# Designing an antibody Fv against ribosomal protein uS8

Our target is small ribosomal subunit protein uS8: MPVTDPIADMFTRIRNATRVHAPAVEMPASKQKVAIAELLRNEGFITSFETKDLGTPDQKMRIVLRYGSKGEQVIQGIKRASRPGLRVYRSAKKVPRIYGGLGIAIVSTSRGLMTDRQARTSQTGGEVMGYVW

Our starting Fv, numbered sequentially along each chain, is: VH: EVQLVQSGAEVKKPGSSVKVSCKASGGIFRYYDISWVRQAPGQGLEWMGGIDPEDGTTNYAQKFQGRVTITADESTSTAYMELSSLRSEDTAVYYCARGLAGDPTSIMSWGQGTLVTVSS VL: NFMLTQPHSVSESPGKTVTISCTRSSGNIRREGVYWYQQRPGSAPTTVIYRDTFRPSGVPDRFSGSIDSSSNSASLTISGLKTEDEADYYCQSSEIDSPYIVFGGGTKLTVL

The predicted pose of the binder on its target:
């Protein structure tokens, strides 16, 4: 069965792996998932990610999860917002702040994927893909 | 880790063309736009154009429209910039650069640069 | 078309703070965004600020970016100046609806 919402699948894999303190999680690669992983790394939620260069349609990516020095989870939660069949769009002023700014919203814009803060700073609205805290 | 490795320095005569290559490693090549930026001696940075390797869409600075051609070959993970009808003022270091996935206006990583000298 | 204007040079002593300005001639700099690049002599540029205010991994937190919408300008601020910060600094902005990139003229920072 093909995955009907690949981004929800990504978030579920990350959430499950974080809760069992796995060092990493794998998933099929896509441009959008790589953009999300770049955003998560830049915001400090993950340590790194890598792609397997196969030159084939079955390319994979691997996300190295981040934990504190005492094993505390850096990702407390990750949730899908906009999905096939129920899209969520927000103007730049209406992109939500998450936990008073301690978490982020992932916003798909004409400039690519941005955090809620980046979208507000650039005055660019977009589709809210999900939240990470 | 992203690396952008460019072809070596070139010496060209006025009226000829030059083609500089930029091989990308790290990440999936078609996910990232490649920009070309030049710098004449003692001068600042000048954007020449860019390409989306996924569909081949290009954008060129007006100054170079008609003289520059940017291409990409996913099978070799290599982008190319060809500048025709060279003049002495085209003497510069030519950089390729790569941004964030799906963000055509970003630049995050730079190649080492390729010196092109145009002299008679 | 638009232009980005930077001062030609700035100087300041080690340990002090310097601010480099970047003014956009038309359009809305906050909407279109700003990037900052450091270029040491003889080297390729490196990105020190992306998307207005954010630092790539490995860039010290003494580098910061800001935008002033009222003057249609951006600033790069470097606190706790070190001699290795001596470099040329370029701002960049764009037209996001029809991807197009413009660089500022560059600013030579001297650390005395």
């Amino acid at each position: 069965m093909p995955v009907t919402d690949p981004i929800a699948d990504m978030f579920t894999r990350i959430r499950n792996a974080t809760r069992v303190h796995a060092p990493a999680v794998e998933m099929p690669a896509s441009k959008q998932k790589v953009a999300i992983a770049e955003l998560l790394r830049n915001e400090g939620f993950i340590t790194s990610f890598e792609t397997k260069d196969l030159g084939t349609p079955d390319q994979k990516m691997r996300i190295v999860l981040r934990y504190g020095s005492k094993g505390e989870q850096v990702i407390q939660g990750i949730k899908r917002a906009s999905r096939p069949g129920l899209r969520v769009y927000r103007s730049a002023k209406k992109v939500p702040r998450i936990y008073g700014g301690l978490g982020i919203a992932i916003v798909s814009t004409s400039r690519g994927l941005m955090t809620d803060r980046q979208a507000r700073t650039s005055q660019t609205g977009g589709e809210v893909m999900g939240y990470v805290w | 880790e992203v690396q952008l490795v460019q072809s070596g320095a070139e010496v060209k005569k006025p009226g000829s063309s030059v083609k500089v290559s930029c091989k990308a490693s790290g990440g999936i090549f078609r996910y990232y736009d490649i920009s070309w930026v030049r710098q004449a001696p003692g001068q600042g940075l000048e954007w020449m154009g860019g390409i989306d390797p996924e569909d081949g869409t290009t954008n060129y600075a007006q100054k170079f429209q008609g003289r520059v051609t940017i291409t990409a070959d996913e099978s070799t993970s290599t982008a190319y910039m060809e500048l025709s009808s060279l003049r002495s003022e085209d003497t510069a270091v030519y950089y390729c650069a790569r941004g964030l996935a799906g963000d055509p206006t970003s630049i995050m990583s730079w190649g080492q640069g390729t010196l092109v000298t145009v002299s008679s | 078309n638009f232009m980005l204007t930077q001062p030609h040079s700035v100087s300041e002593s080690p340990g002090k703070t310097v601010t480099i300005s970047c003014t956009r001639s038309s359009g809305n700099i906050r909407r279109e965004g700003v990037y900052w690049y450091q270029q040491r002599p003889g080297s390729a540029p490196t990105t020190v600020i992306y998307r207005d205010t954010f630092r790539p991994s490995g860039v010290p937190d003494r580098f910061s970016g800001s935008i002033d919408s009222s003057s249609n300008s951006a600033s790069l601020t470097i606190s706790g100046l070190k001699t290795e910060d001596e470099a040329d600094y370029y701002c960049q902005s764009s037209e996001i609806d029809s991807p197009y990139i413009v660089f500022g003229g560059g600013t030579k920072l001297t650390v005395l």

Every structure and binding effect we discuss is computed, and none is measured.

## The heavy loops and light CDR-L1 and CDR-L2

We begin with heavy Y31P and heavy L100F, a pair strongly disfavored by the calculation. In the starting design, our reference, heavy Y31 of CDR-H1 lies against target S30, K31 and V34, while heavy L100 of CDR-H3 only grazes target E38 and N42. Proline removes the aromatic ring and restricts the backbone, which may be costly, but the variant has no reliable pose to inspect.

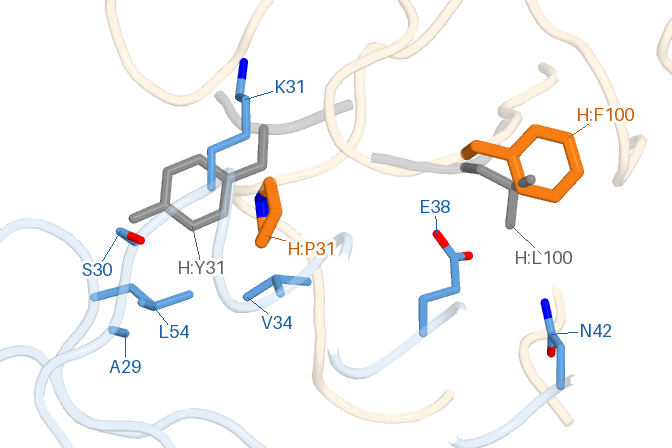
Heavy Y31P and L100F, with old side chains gray, new ones orange and target residues, including K31, V34 and E38, blue. Only one of the repeated predictions is pictured each time, with dashes for its possible hydrogen bonds; the description keeps to bonds found in a majority of the models.

Light R31G with light F54R comes out behind in the prediction. Light R31 of CDR-L1 skims target R111, S122 and T124, and light F54 of CDR-L2 rests on target R117 and Q118. An arginine beside target R117 could be repelled, though the new contacts are uncertain.

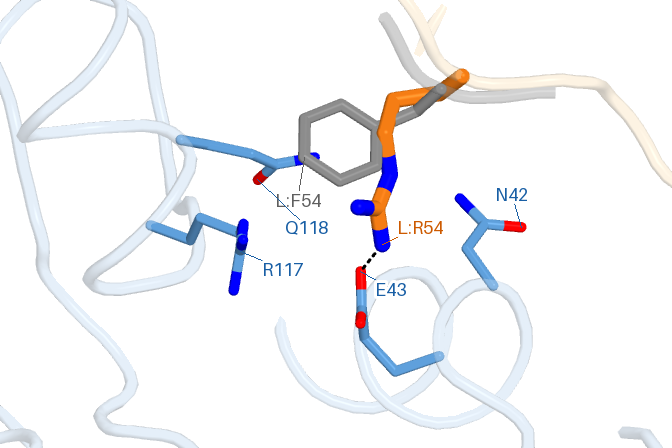
Light F54R is shown with target N42, E43, R117 and Q118.

The next step, light R30N with light R31L, is predicted to diminish binding, so we keep the starting design. Light R30 leans on target T121 and Q123, and a short, polar asparagine may cover them less well. Without a dependable pose, that remains a guess.

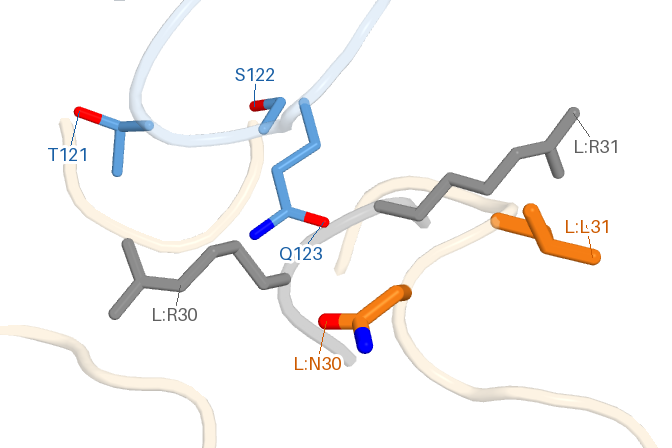
Light R30N and R31L appear with target T121, S122 and Q123.

## CDR-H3 and the light loops around target E38 and R111

Now take heavy L100A and heavy T105F, both in CDR-H3. Predicted affinity increases, and this design becomes the reference. The new side chains make little contact: heavy A100 still grazes target E38, and heavy F105 brushes target S110, where threonine has no steady partner.

The larger changes lie elsewhere. The backbone of heavy G102 gains hydrogen bonds to target E38 and the backbone of target L113, and heavy D52 forms a salt bridge with target K31. Meanwhile, light R51 loses its bond to target Q118, and light F54 leaves target R117. The pair perhaps lets CDR-H3 settle more closely, but we cannot credit either substitution alone.

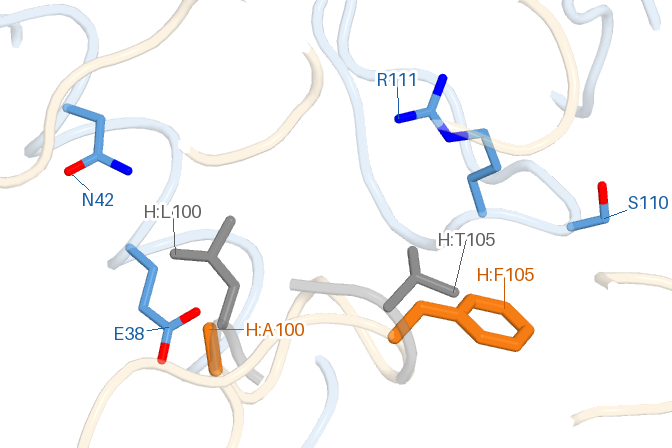
Heavy L100A and T105F are drawn with target E38, N42, S110 and R111.

On that reference, heavy G102Y with light E32A comes out far behind in the prediction. The glycine supplies the backbone bonds we just met, while light E32 has only marginal contact with target R111. The variant cannot be placed with confidence, and the old contacts do not tell us why the drop is so large.

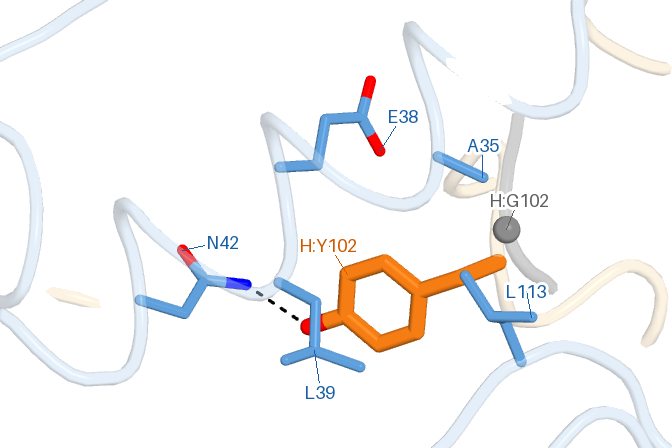
Heavy G102Y is shown among target A35, E38, L39, N42 and L113.

Heavy A100K, heavy F105T and light E95D together sharply decrease predicted affinity. The heavy positions make only glancing contact with target E38 and S110, and light E95 of CDR-L3 has no steady partner. No trustworthy pose emerges, but replacing both recently adopted residues may undo the seating of CDR-H3.

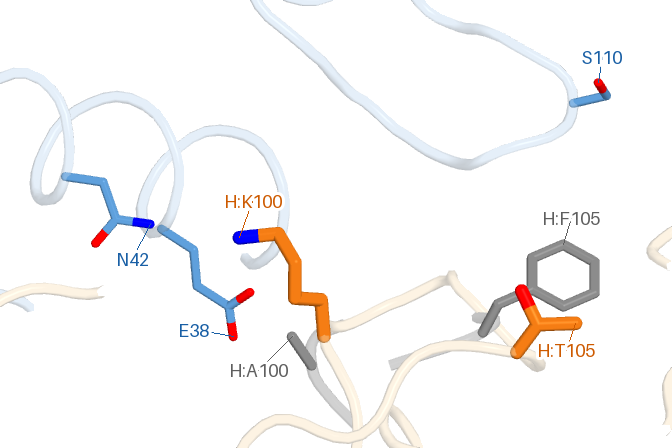
Heavy A100K and F105T appear with target E38, N42 and S110.

Next come light R30S, R31D and R51V, which the calculation heavily disfavors. In the reference, light R30 lies along target T121 to Q123, with hydrogen bonds to target R111 and T121, while light R31 is peripheral. Light R51 bonds to the backbone of target R111 and L113. The new arrangement is unresolved, but a valine side chain cannot donate hydrogen bonds, which plausibly contributes.

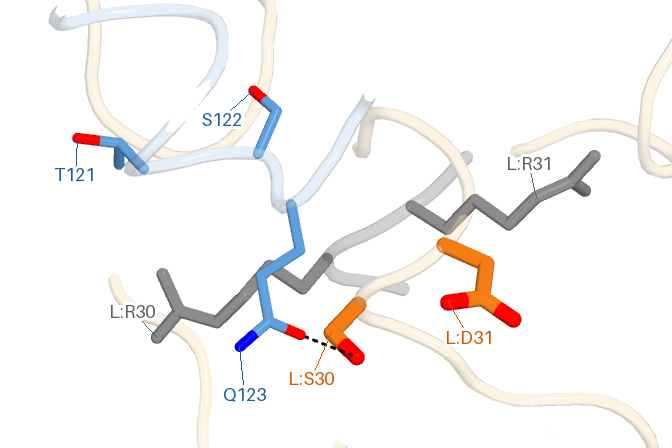
Light R30S and R31D are drawn with target T121, S122 and Q123.

Pair heavy G102Y with light R30I, and predicted affinity is about unchanged, so the reference stays. Heavy Y102 keeps the backbone bond to target L113 and gives up the one to E38, but it packs against target A35, E38 and L39 and bonds to N42. So there is room for a tyrosine here. Light I30 loses target T121 while keeping R111, S122 and Q123, and light R51 regains target Q118. Gains and losses may simply cancel.

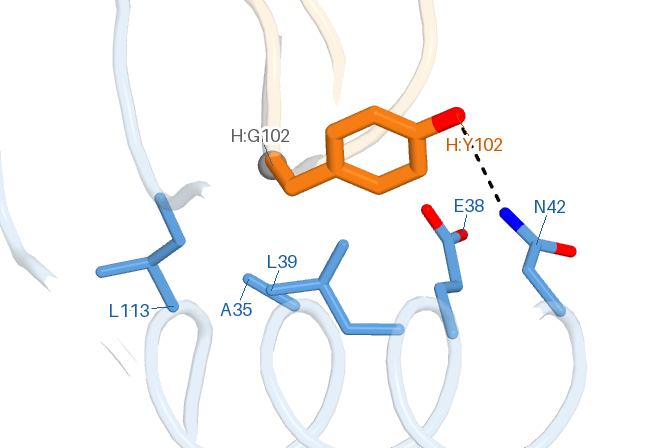
Heavy G102Y appears with target A35, E38, L39, N42 and L113.

Light R30I with light E32A is disfavored by the calculation. Light I30 retains only its packing on target S122 and Q123. Target R111 gains hydrogen bonds from light S94 and the backbones of light A32 and I96, plus contact with heavy F105, but loses its salt bridge to light D52. Heavy G102 also loses its bonds to target E38 and L113. New contacts around target R111 apparently do not make up for these losses.

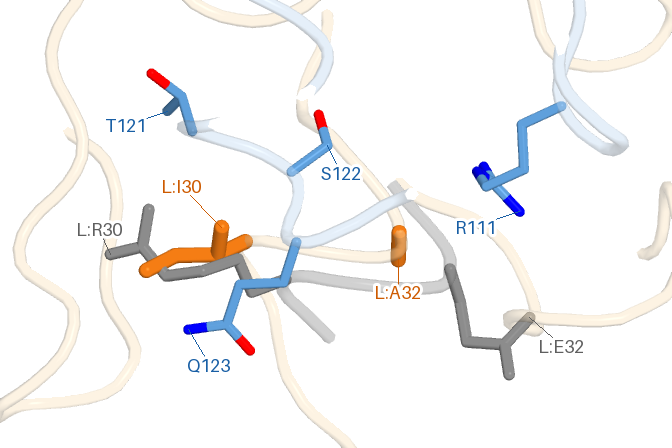
Light R30I and E32A are shown with target R111, T121, S122 and Q123.

## CDR-H1 and the second loop of each chain

Heavy Y31S with heavy E54Q is predicted to diminish binding greatly. Heavy Y31 covers target A29, S30, K31 and V34 and bonds to the backbone there, while heavy E54 of CDR-H2 sits at the edge of target K31. We get no reliable pose, but serine is far smaller than tyrosine. Along with the proline step, this suggests that the ring matters, although neither step isolates it.

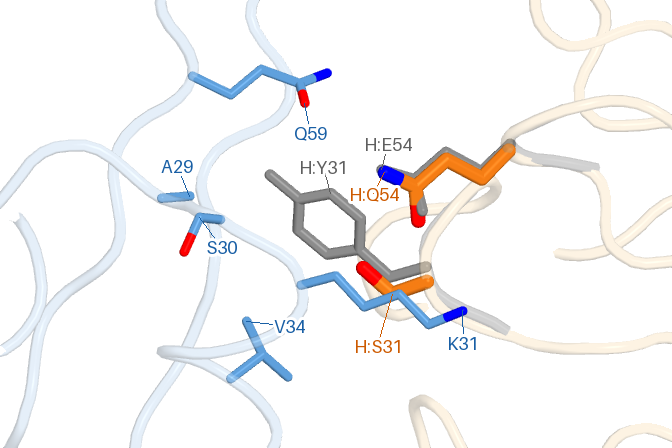
Heavy Y31S and E54Q, laid onto the reference pose, appear with target A29, S30, K31 and V34.

With heavy I28L and light G33A, the design falls far behind in the prediction. Heavy I28 rests on target T51 and Q59, and light G33 just reaches target R111. Shifting a branch or adding a methyl group might disturb a close fit, but the pose is uncertain and the contacts leave so large an effect unexplained.

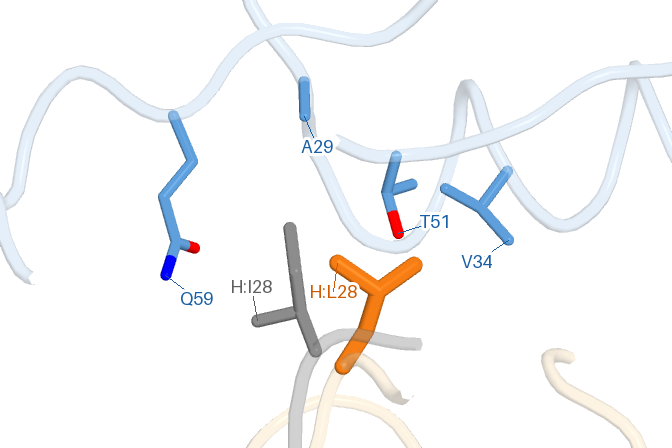
Heavy I28L, laid onto the reference pose, is shown with target A29, V34, T51 and Q59.

Heavy G27T plus light R51Y brings a steep decrease in predicted affinity, and again we keep the reference. Heavy G27 hardly meets target T51, whereas light R51 holds the backbone of target R111 and L113. Arginine's long reach and hydrogen-bond donors suit backbone carbonyls, and tyrosine, like valine, may be a poor stand-in. There is no firm pose to check this against.

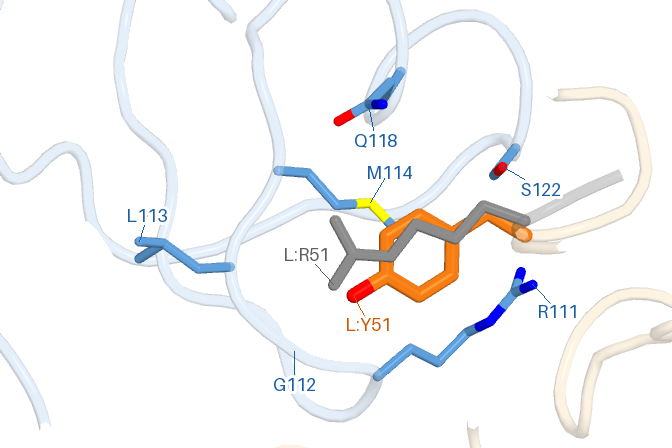
Light R51Y is drawn with target residues including R111, L113, M114 and Q118.

## CDR-H3 against the target helix

Heavy G102R, heavy P104Q and light F54S are strongly disfavored by the calculation, with no clear placement on the target. Besides changing the backbone-bonded glycine, this step removes a proline that skirts target R111 and G112 and a ring that lies on target Q118. Added charge, a looser loop or lost packing could each contribute.

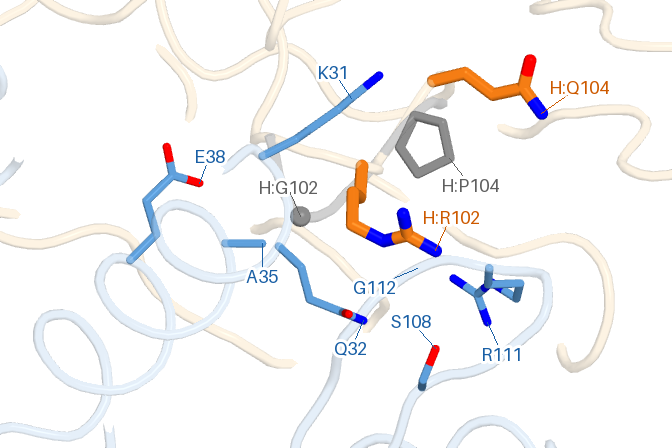
Heavy G102R and P104Q appear with target residues including A35, E38, R111 and G112.

Now combine heavy D33P, heavy G102Y and light E32A. The design comes out far ahead in the prediction and becomes the reference. Heavy Y102 keeps the glycine's backbone bonds to target E38 and L113, adds packing on target A35 and E38, and bonds to N42. Target R111 engages the light A32 backbone, light S94 and heavy F105, while losing its links to light R30 and D52. Light R51 regains target Q118, and light I96 leaves target S110.

Recall that heavy G102Y and light E32A without the proline fall far behind. Heavy D33P therefore makes the difference in this combination, even though the aspartate only grazes target K31 and the proline has no steady contact. It may act indirectly, by shaping CDR-H1 or removing a charge.

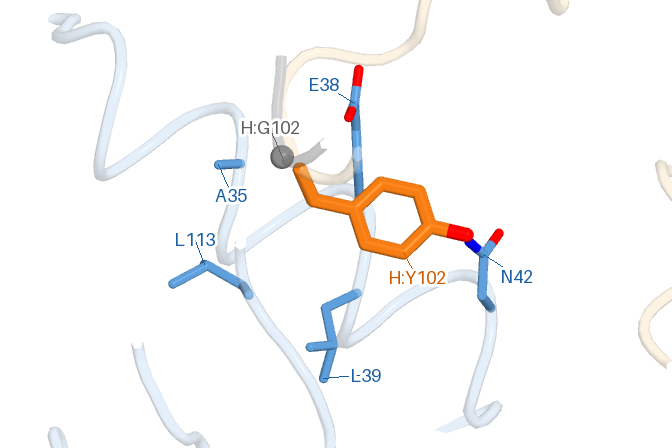
Heavy G102Y is drawn with target A35, E38, L39, N42 and L113.

From there, heavy Y102V with light R30I is predicted to boost binding, and both are carried forward. Valine gives up target A35 and N42 but keeps the backbone bonds and nestles against target E38, L39 and L113, where the leucines should suit a compact hydrophobic group. Light position 30 shifts its packing from target T121 to S122 and Q123. The backbones of light R31 and I96 gain bonds to target R111, heavy Y31 picks up target A29, and light R51 loses target Q118. We cannot divide the credit between the substitutions.

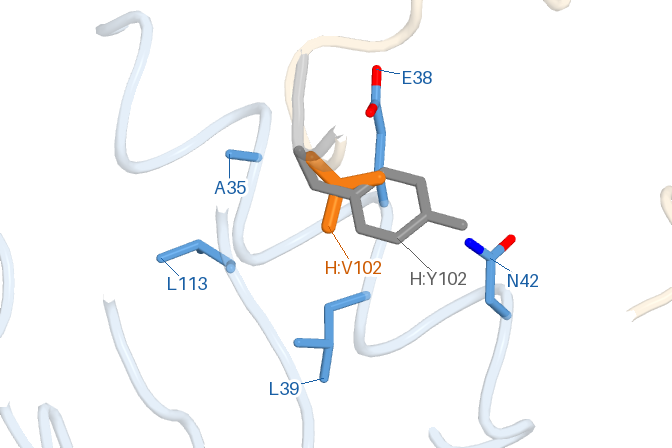
Heavy Y102V is shown with target A35, E38, L39, N42 and L113.

## The whole interface

That design is the best overall, far ahead of the start in the prediction. It carries heavy D33P, L100A, G102V and T105F, with light R30I and E32A.

Its sequence is: VH: EVQLVQSGAEVKKPGSSVKVSCKASGGIFRYYPISWVRQAPGQGLEWMGGIDPEDGTTNYAQKFQGRVTITADESTSTAYMELSSLRSEDTAVYYCARGAAVDPFSIMSWGQGTLVTVSS VL: NFMLTQPHSVSESPGKTVTISCTRSSGNIIRAGVYWYQQRPGSAPTTVIYRDTFRPSGVPDRFSGSIDSSSNSASLTISGLKTEDEADYYCQSSEIDSPYIVFGGGTKLTVL

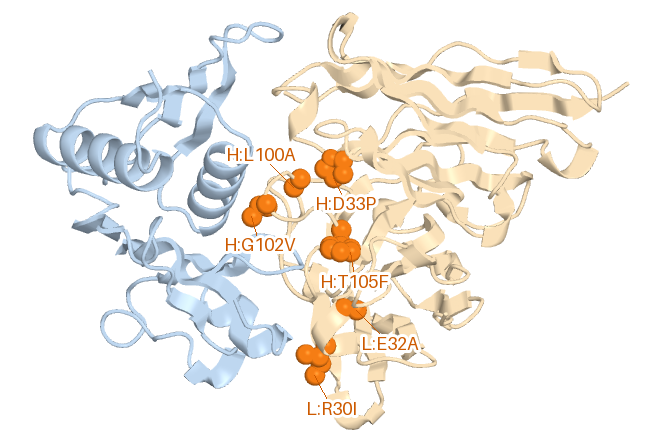
The whole final complex, with the target pale blue, the binder pale orange and side chains that differ from the start as orange spheres.

So what does uS8 want from a binder? On the heavy side, the predictions favor isoleucine at heavy 28 against target T51 and Q59, tyrosine at heavy 31 over target A29 to K31 and V34, and tyrosine at heavy 32 bonding to target E38. Acidic residues at heavy 52 and 54 pair with target K31. In CDR-H3, the backbone of heavy 101 and 102 holds target E38, and heavy 102 also bonds to target L113. The favored combination has a compact hydrophobic residue at heavy 102, a small one at 100, an aromatic at 105 and proline at 33.

On the light side, the predictions favor surrounding target R111 with hydrogen bonds, mostly from the backbones of CDR-L1 and CDR-L3. They keep arginine at light 51 for the target backbone, tyrosine at light 50 for target N42 and an aromatic at light 54 for target Q118. Light I30 and A32 are favored only in company with the heavy substitutions at 33 and 102.

The changes to avoid, on the evidence of combined substitutions, are replacing heavy I28, heavy Y31, light R51 or light F54, and putting a long, positively charged side chain at heavy 100 or 102.